# Side-chain substitutions in a minibinder against a gamma-glutamyl cyclotransferase

The target was the gamma-L-glutamyl-butirosin B gamma-glutamyl cyclotransferase of Rosistilla, or possibly one domain of it. Its binding site consisted mainly of loops and helices, where hydrophobic side chains lay among tyrosines and positively charged arginines.

Target sequence: MDGATSFFVYGTLKRGECRERMWPHAPVEIQPAFAWGFLYDLGPYPAMTPGDDWIAGEIWTIASPHVAETLVVLDEIEGYDVASDNNLYDRVQIDWHRAPGDSSAGGTALTYHYARTDRLLAGQRIIGTQGEPAHWPSAG

Starting sequence of the 84-residue minibinder: QLPKEVTLTYLDSDGKPRTETIPLGKPPFFRKPSDSIKLYIGPDGVVFIDVFDEAALAEARRIAEQLRAQGLDPIDIILLYQRQ

The predicted pose of the binder on its target:
């Protein structure tokens, strides 16, 4: 890709959620997307970890000139420092999928995995399946 | 590792001092010290301090300093200025 970078977001950064306004630049594209993981409801924000549930989210694609500033801003929101091994969330690369159960990746994206997994409780988990992927907020 | 509670002293929108003791690791809490500062306090002990006016940055930093002095790891304190 010509330097564009995609982000998989599943929480407060999504369209209509409280941190949407903090993206420093308009994306060139936003599309629905799915990824493997476990999703937890922490109330004012969610946490995603590696796992084998389907999670519904969004792909935000950021044009090449805007990627560096976008990383700085999102890393600050998520409490990620590349030089640290003790972060709140870790920025990682994952595959994303156009539909749950689709073994063919739509592409790769950066996302933020919650790093303090010992603070998560089983009762906080939002169960996601192929037929009903986990999403946050889960009320509805 | 996380402190069980924190006590915060801050100035509200009218400039009046307030003192609150807030449990960490309990159900999530939302607080508004003033019209320009919001706190989200999650059950995981992480505190987000959102600031909506440059004039409130100093007070928001004082809140963050109190959290650190009471044992919160700096990475559990996320202070974000909502510059618009």
């Amino acid at each position: 890709m010509d330097g564009a970078t995609s982000f998989f977001v599943y929480g407060t950064l999504k369209r209509g959620e409280c941190r949407e306004r903090m993206w420093p630049h308009a994306p060139v594209e936003i599309q629905p997307a799915f990824a493997w993981g476990f999703l937890y409801d922490l109330g004012p924000y969610p946490a995603m970890t590696p796992g084998d549930d389907w999670i519904a989210g969004e792909i935000w694609t950021i044009a090449s000139p805007h990627v560096a500033e976008t990383l700085v801003v999102l890393d600050e929101i998520e409490g990620y420092d590349v030089a640290s091994d003790n972060n709140l969330y870790d920025r990682v690369q994952i595959d994303w999928h156009r539909a749950p159960g689709d073994s063919s990746a739509g592409g790769t994206a950066l996302t933020y995995h919650y790093a303090r997994t010992d603070r998560l409780l089983a009762g906080q988990r939002i169960i996601g399946t192929q037929g009903e992927p986990a999403h946050w907020p889960s009320a509805g | 590792q996380l402190p069980k509670e924190v006590t915060l002293t801050y100035l509200d929108s009218d400039g009046k001092p307030r003192t609150e003791t807030i449990p960490l690791g309990k159900p999530p809490f939302f607080r508004k010290p003033s019209d320009s500062i919001k706190l989200y306090i999650g059950p995981d002990g992480v505190v987000f301090i959102d600031v909506f006016d440059e004039a409130a940055l100093a007070e928001a930093r004082r809140i963050a300093e109190q959290l650190r002095a009471q044992g919160l790891d700096p990475i559990d304190i996320i202070l974000l200025y909502q510059r618009q």

All structures and binding effects described here were computed, and none was measured.

In the starting model, the binder's third, fourth and fifth strands and nearby loops faced the target. Binder Tyr40, Val46 and Phe48 rested against target Pro44, Leu88 and Tyr45, respectively, while binder Leu80 met a helical surface. Binder Asp44, Asp50 and Asp76 supplied hydrogen bonds and salt bridges.

Each design was made from, and compared with, the parent sequence, meaning the best design up to that point. Substitutions were carried forward only when the design improved on its parent.

## 1. Pro43Leu/Leu80Phe

The binder with Pro43Leu/Leu80Phe was predicted to be a much stronger hit than the starting sequence. On the fifth strand, Leu80 had contacted target Met22, Glu76 and Ile77, and the larger Phe80 also reached Val73. In the loop, Leu43 kept proline's contact with target Leu42 and added a hydrogen bond between the two backbones, plausibly because leucine has the amide hydrogen that proline lacks.

Elsewhere, binder Phe29, Phe30 and Tyr40 gained contacts with target Gly43, Pro44 and Cys18, respectively. Neither substitution was tested alone, so the credit could not be divided. This design became the parent sequence.

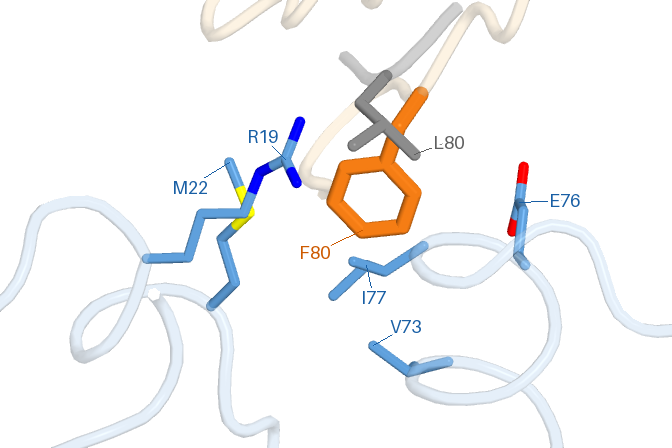
Leu80Phe beside target Arg19, Met22, Val73, Glu76 and Ile77, with the old side chain in gray, the new one in orange and target residues in blue. The close-ups each come from a single predicted structure, whose polar contacts are dashed; the description keeps to bonds found in a majority of the models.

## 2. Asp44Ser

Swapping in Asp44Ser left a far weaker predicted binder. From its loop, Asp44 had nestled among target Leu42, Tyr45, Tyr114 and Arg119, forming hydrogen bonds to the tyrosines and a backbone hydrogen bond with Arg119. Ser44 found no lasting partner, and the binder adopted a different pose. Serine was probably too short to replace the carboxylate in this network.

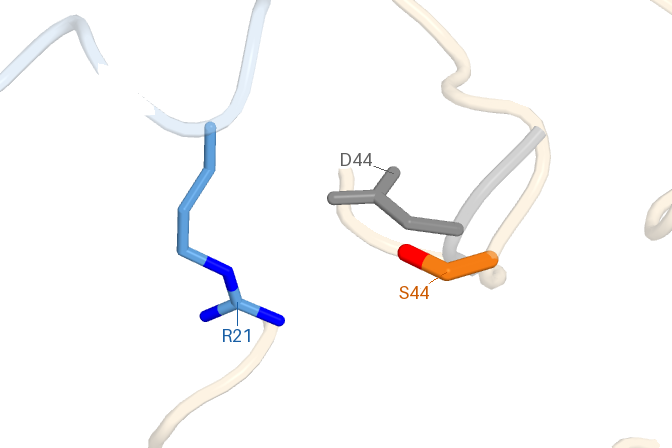
Asp44Ser with target Arg21, the old binder superimposed on the new pose.

## 3. Leu43Phe/Asp44Pro

Predicted binding under Leu43Phe/Asp44Pro was severely impaired. In the parent, this loop had held the backbone of target Leu42 and hydrogen-bonded to target Tyr45 and Tyr114. The variant could not be placed reliably, so its contacts were unknown. Proline removed the carboxylate and may have distorted the loop, although the bulkier Phe43 could also have contributed.

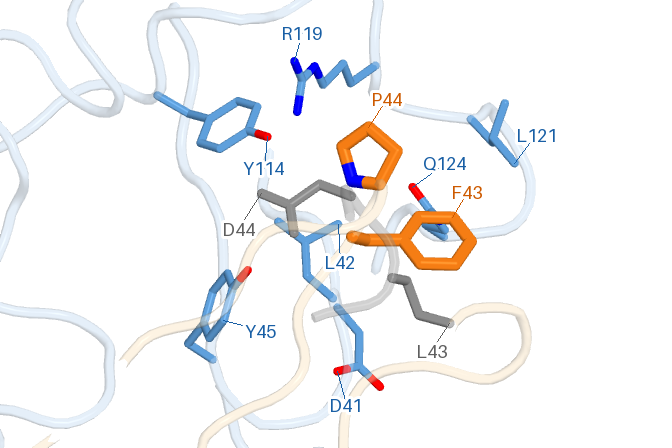
Leu43Phe/Asp44Pro overlaid on the parent's pose, near target Leu42, Tyr45, Tyr114 and Arg119.

## 4. Gly42Ala/Val46Ala

The design with Gly42Ala/Val46Ala was a much weaker computed hit than the parent sequence. Gly42, on the third strand, had lain at the edge of contact with target Leu42, Pro44 and Tyr45, and Val46, on the fourth, had leaned on target Leu88. The variant sat differently, with both alanines merely grazing target Arg21. An added methyl group at position 42 may have crowded the interface, or the smaller residue at 46 may have left a gap.

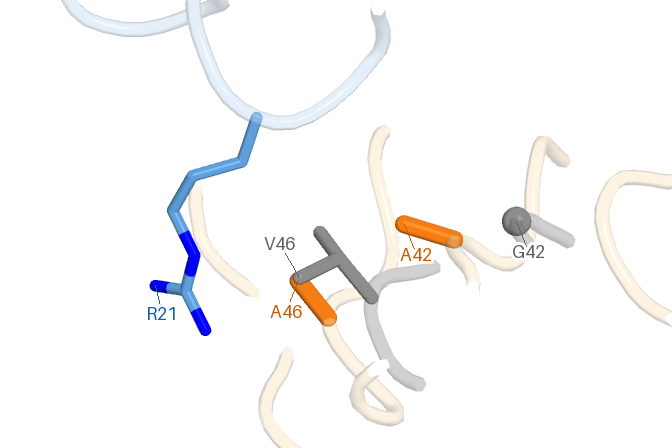
Gly42Ala/Val46Ala with target Arg21, the old binder superimposed on the new pose.

## 5. Lys38Arg/Asp50Gly

Introducing Lys38Arg/Asp50Gly was expected to weaken the binder greatly. Lys38, on the third strand, had only brushed target Cys18, whereas Asp50, on the fourth, had formed a salt bridge with target Arg19 and touched Met22. Neither replacement engaged the target steadily. The pose shifted, and binder Phe30, Tyr40 and Phe52 lost contacts with target Pro44, Cys18 and Arg21. Loss of the salt bridge was a plausible cause, as was glycine's tendency to destabilize strands.

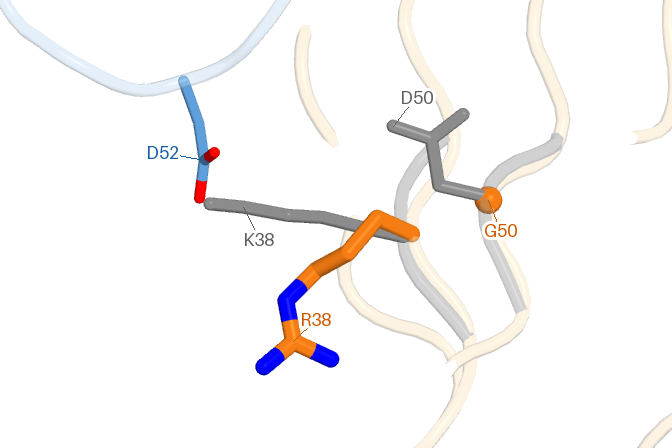
Lys38Arg/Asp50Gly with target Asp52, the old binder superimposed on the new pose.

## 6. Phe48Trp/Asp50Trp

Modelled binding under Phe48Trp/Asp50Trp was greatly impaired. On the fourth strand, Phe48 had fitted against target Arg19, Tyr45 and Leu88, beside the salt bridge made by binder Asp50. No dependable arrangement of the new complex emerged. Two indole rings on the same face of the strand may have been too bulky, and the charge that complemented target Arg19 was also gone.

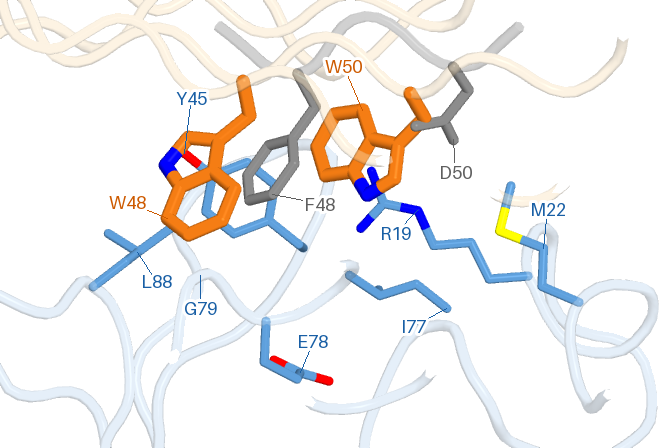
Phe48Trp/Asp50Trp overlaid on the parent's pose, near target Arg19, Met22, Tyr45, Ile77 and Leu88.

## 7. Val46Ala/Asp50Lys

The binder with Val46Ala/Asp50Lys was predicted to be a far weaker hit than its parent. Val46 had contacted target Leu88, and Asp50 had paired with target Arg19. In a different pose, Ala46 met target Arg21, while Lys50 formed a salt bridge with target Glu76 and a hydrogen bond to its backbone. These new contacts evidently did not compensate. Lysine would probably have been repelled by Arg19 in the original pose, although the effect of shortening Val46 could not be separated.

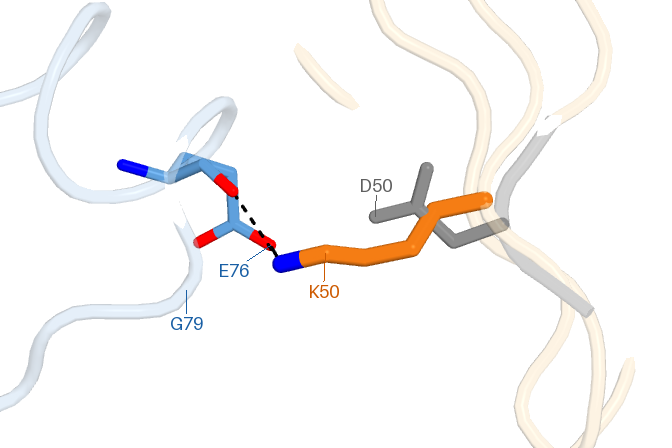
Asp50Lys with target Glu76 and Gly79, the old binder superimposed on the new pose.

## 8. Tyr40Met

Swapping in Tyr40Met gave a stronger predicted binder. On the third strand, Tyr40 had contacted target Cys18 and Pro44. Met40 retained Pro44 and exchanged Cys18 for Arg19 and Tyr45. Its flexible side chain may have conformed to this loop surface more readily than a rigid ring, though the contacts alone did not establish the reason. This design became the parent sequence.

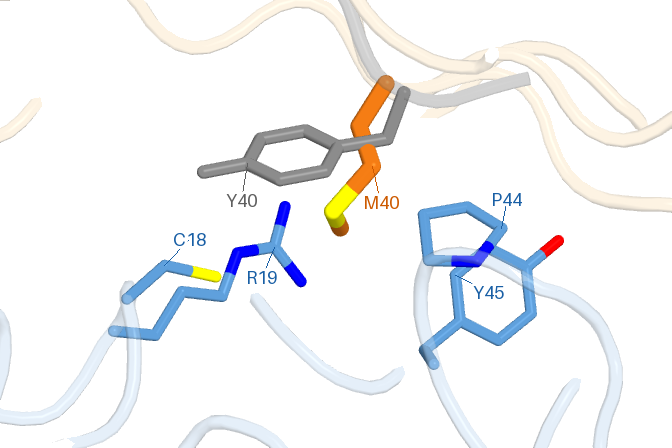
Tyr40Met among target Cys18, Arg19, Pro44 and Tyr45.

## 9. Phe29Asn/Asp44Thr

Computed binding under Phe29Asn/Asp44Thr was severely impaired. The loop residue Phe29 had covered target Gly43 and Pro44, but the polar Asn29 made no persistent contact. Thr44 gave up aspartate's network around target Tyr45 and Tyr114 and, in a changed pose, hydrogen-bonded to target Arg21. The resemblance to Asp44Ser suggested that losing the carboxylate could have been sufficient, whatever Asn29 contributed.

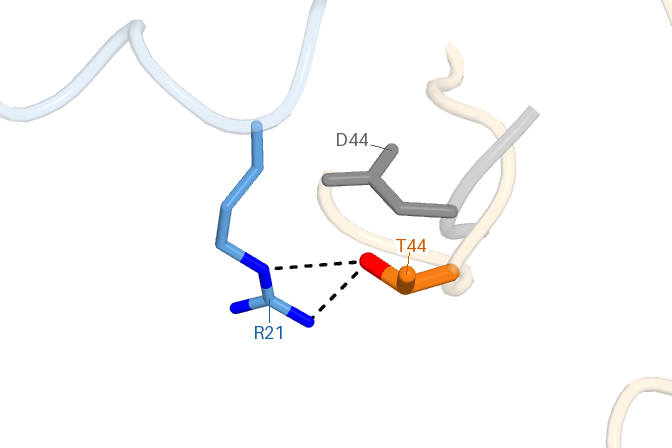
Asp44Thr with target Arg21, the old binder superimposed on the new pose.

## 10. Asp44Met/Phe52Trp

The design with Asp44Met/Phe52Trp was a much weaker predicted hit than the parent sequence. Methionine could not reproduce the hydrogen bonds of Asp44 to the target tyrosines, and Trp52 lost the contacts that Phe52 had made from its loop to target Arg21 and Met22. Neither new residue held the target, and the shifted pose separated binder Ile75 from target Arg116. The missing aspartate was again a likely cause, though tryptophan was not tested alone.

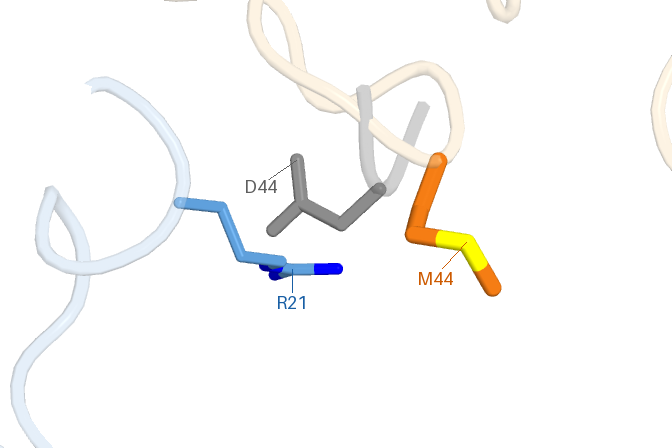
Asp44Met with target Arg21, the old binder superimposed on the new pose.

## 11. Phe29Ile

Introducing Phe29Ile left a weaker binder in the prediction. Where the phenyl ring had lain against target Gly43 and Pro44, isoleucine only skimmed Pro44. Target Tyr45 lost its contact with binder Met40, and its new backbone hydrogen bonds with binder Gly42 and Val46 did not offset the losses. A flat ring probably covered the glycine and proline better than a shorter, branched side chain.

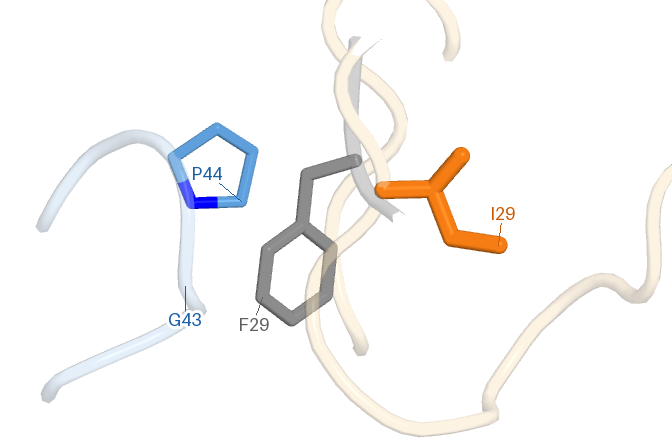
Phe29Ile beside target Gly43 and Pro44.

## 12. Phe30Ile/Met40Tyr

Predicted binding under Phe30Ile/Met40Tyr was preserved. In the loop, Ile30 contacted target Pro44 as phenylalanine had. Tyr40 kept methionine's contacts with target Arg19, Pro44 and Tyr45 and added Cys18, while binder Val46 gained a backbone hydrogen bond to Tyr45. Because methionine had been preferred in design 8, Ile30 may have offset the return of tyrosine, but its effect was not isolated. The parent sequence was retained.

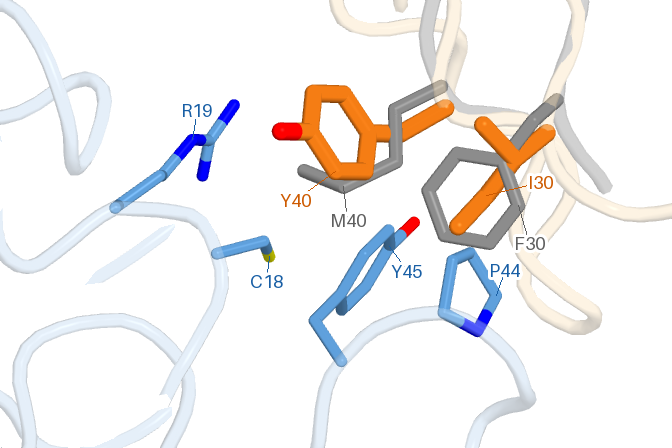
Phe30Ile/Met40Tyr with target Cys18, Arg19, Pro44 and Tyr45.

## 13. Phe48Ile

The binder with Phe48Ile was computed to be a hit comparable to its parent. Ile48 still met target Tyr45 but no longer reached Arg19 or Leu88, and binder Met40 lost its own contact with Tyr45. A smaller hydrophobic residue thus appeared sufficient at this strand position. With no gain, the substitution was not carried forward.

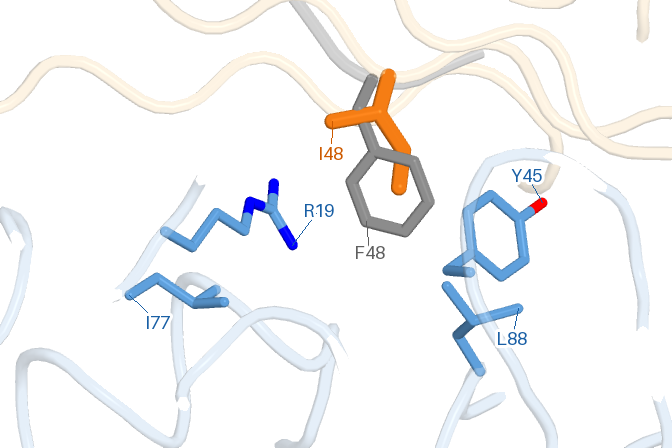
Phe48Ile among target Arg19, Tyr45, Ile77 and Leu88.

## 14. Phe80Tyr

Swapping in Phe80Tyr was predicted to weaken the binder. Phe80 had spanned target Met22, Val73, Glu76 and Ile77, whereas tyrosine retained only Met22. Target Arg116 lost its interactions with binder Ile75 and Asp76, although binder Asp73 formed salt bridges with target Arg116 and Arg119, and binder Val46 gained a backbone hydrogen bond to target Tyr45. The added hydroxyl was probably difficult to accommodate against a largely nonpolar patch.

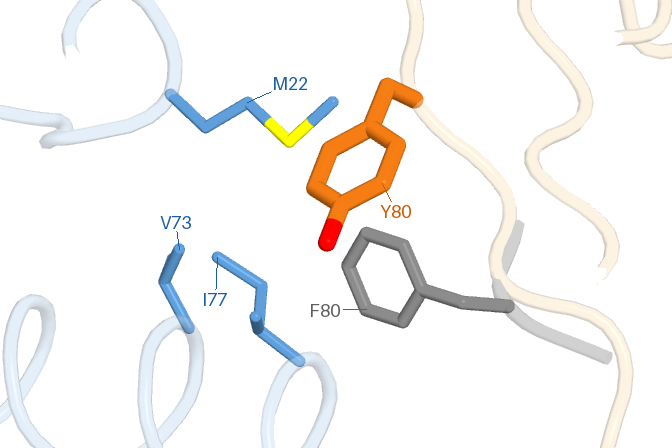
Phe80Tyr with target Met22, Val73 and Ile77, the old binder superimposed on the new pose.

## 15. Asp50Phe/Phe80Arg

Modelled binding under Asp50Phe/Phe80Arg was greatly impaired. Phe50 replaced the salt bridge to target Arg19 with a glancing contact, and Arg80 did not settle on the helical patch that Phe80 had occupied. As the pose shifted, binder Met40 left target Arg19, and binder Phe52 left target Arg21 and Met22. Both substitutions seemed mismatched, since one removed a complementary charge and the other offered a charge to a hydrophobic surface.

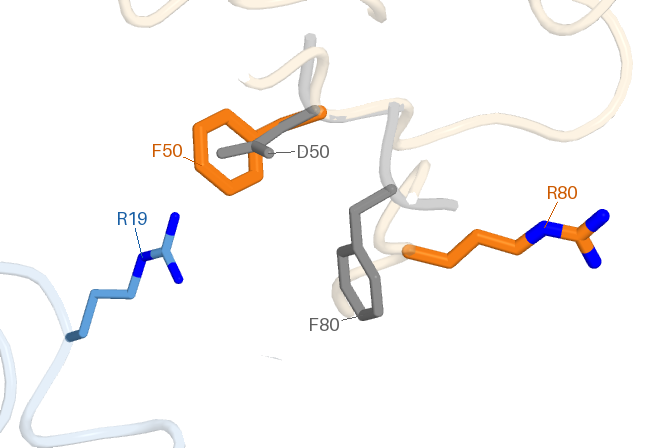
Asp50Phe/Phe80Arg with target Arg19, the old binder superimposed on the new pose.

## 16. Phe52Val

The design with Phe52Val was predicted to be about as strong a hit as the parent sequence. Phe52 had rested on target Arg21 and Met22, while the shorter valine made no sustained contact. Those loop contacts therefore seemed to contribute little. The parent sequence remained unchanged.

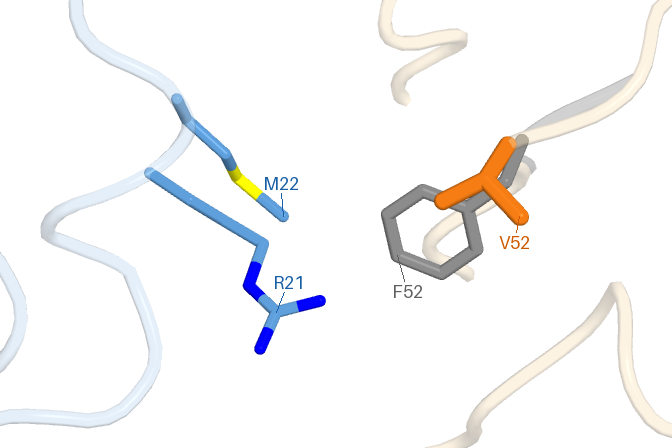
Phe52Val beside target Arg21 and Met22.

## 17. Met40Val/Phe48Glu

Introducing Met40Val/Phe48Glu left a far weaker predicted binder. Val40 kept target Pro44 and Tyr45 but fell short of Arg19. Glu48 formed a salt bridge with that arginine in place of phenylalanine's packing against target Arg19, Tyr45 and Leu88. Binder Asp50 also lost contact with target Met22, and binder Phe52 with Arg21 and Met22. Given the tolerance for Ile48, a carboxylate in hydrophobic surroundings was a likelier problem than loss of the ring, though Val40 may have shared responsibility.

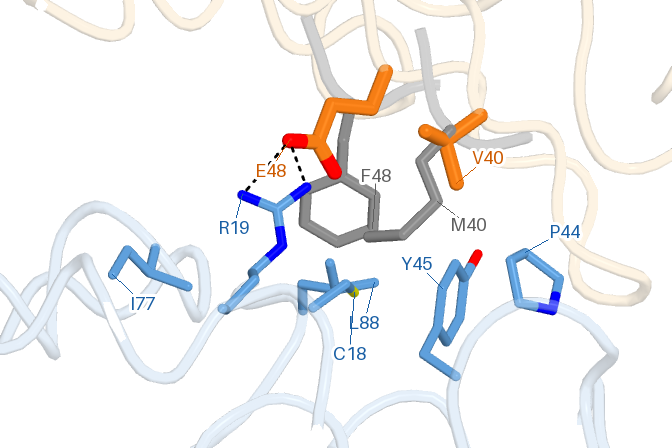
Met40Val/Phe48Glu with target Arg19, Pro44, Tyr45 and Leu88.

## The best design and the preferences of the target

Design 8 was the best of the series. It carried Tyr40Met/Pro43Leu/Leu80Phe, had a confidently modelled interface, and was predicted to bind far better than the starting sequence.

Final sequence: QLPKEVTLTYLDSDGKPRTETIPLGKPPFFRKPSDSIKLMIGLDGVVFIDVFDEAALAEARRIAEQLRAQGLDPIDIILFYQRQ

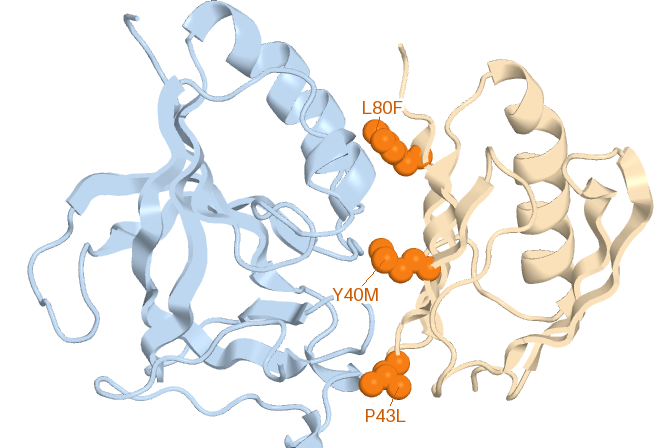
The final complex, with the target in pale blue, the binder in pale orange and the side chains from Tyr40Met/Pro43Leu/Leu80Phe as orange spheres.

The predictions favored acidic anchors at particular positions. The clearest was binder Asp44, hydrogen-bonded to target Tyr45 and Tyr114, since every design that replaced it fared much worse. Binder Asp50 opposite target Arg19 also appeared important, although it was changed only alongside other residues. Binder Asp76 paired with target Arg116 and Arg119 but was never varied.

Around these anchors, the predictions favored hydrophobic binder residues: phenylalanine at 80 against target Met22, Val73 and Ile77, phenylalanine at 29 over target Gly43 and Pro44, and methionine at 40. Paired substitutions gave less direct support to binder Gly42, Val46 and Leu43, the last with its backbone bonded to target Leu42. Binder position 48 accepted isoleucine and 52 accepted valine, while 30 accepted isoleucine in the company of Tyr40.

The predictions disfavored a hydroxyl on the ring at 80 and isoleucine at 29. They also went against designs that placed a charge at 48 or 80, put tryptophans at both 48 and 50, or removed the aspartate at 44 or 50.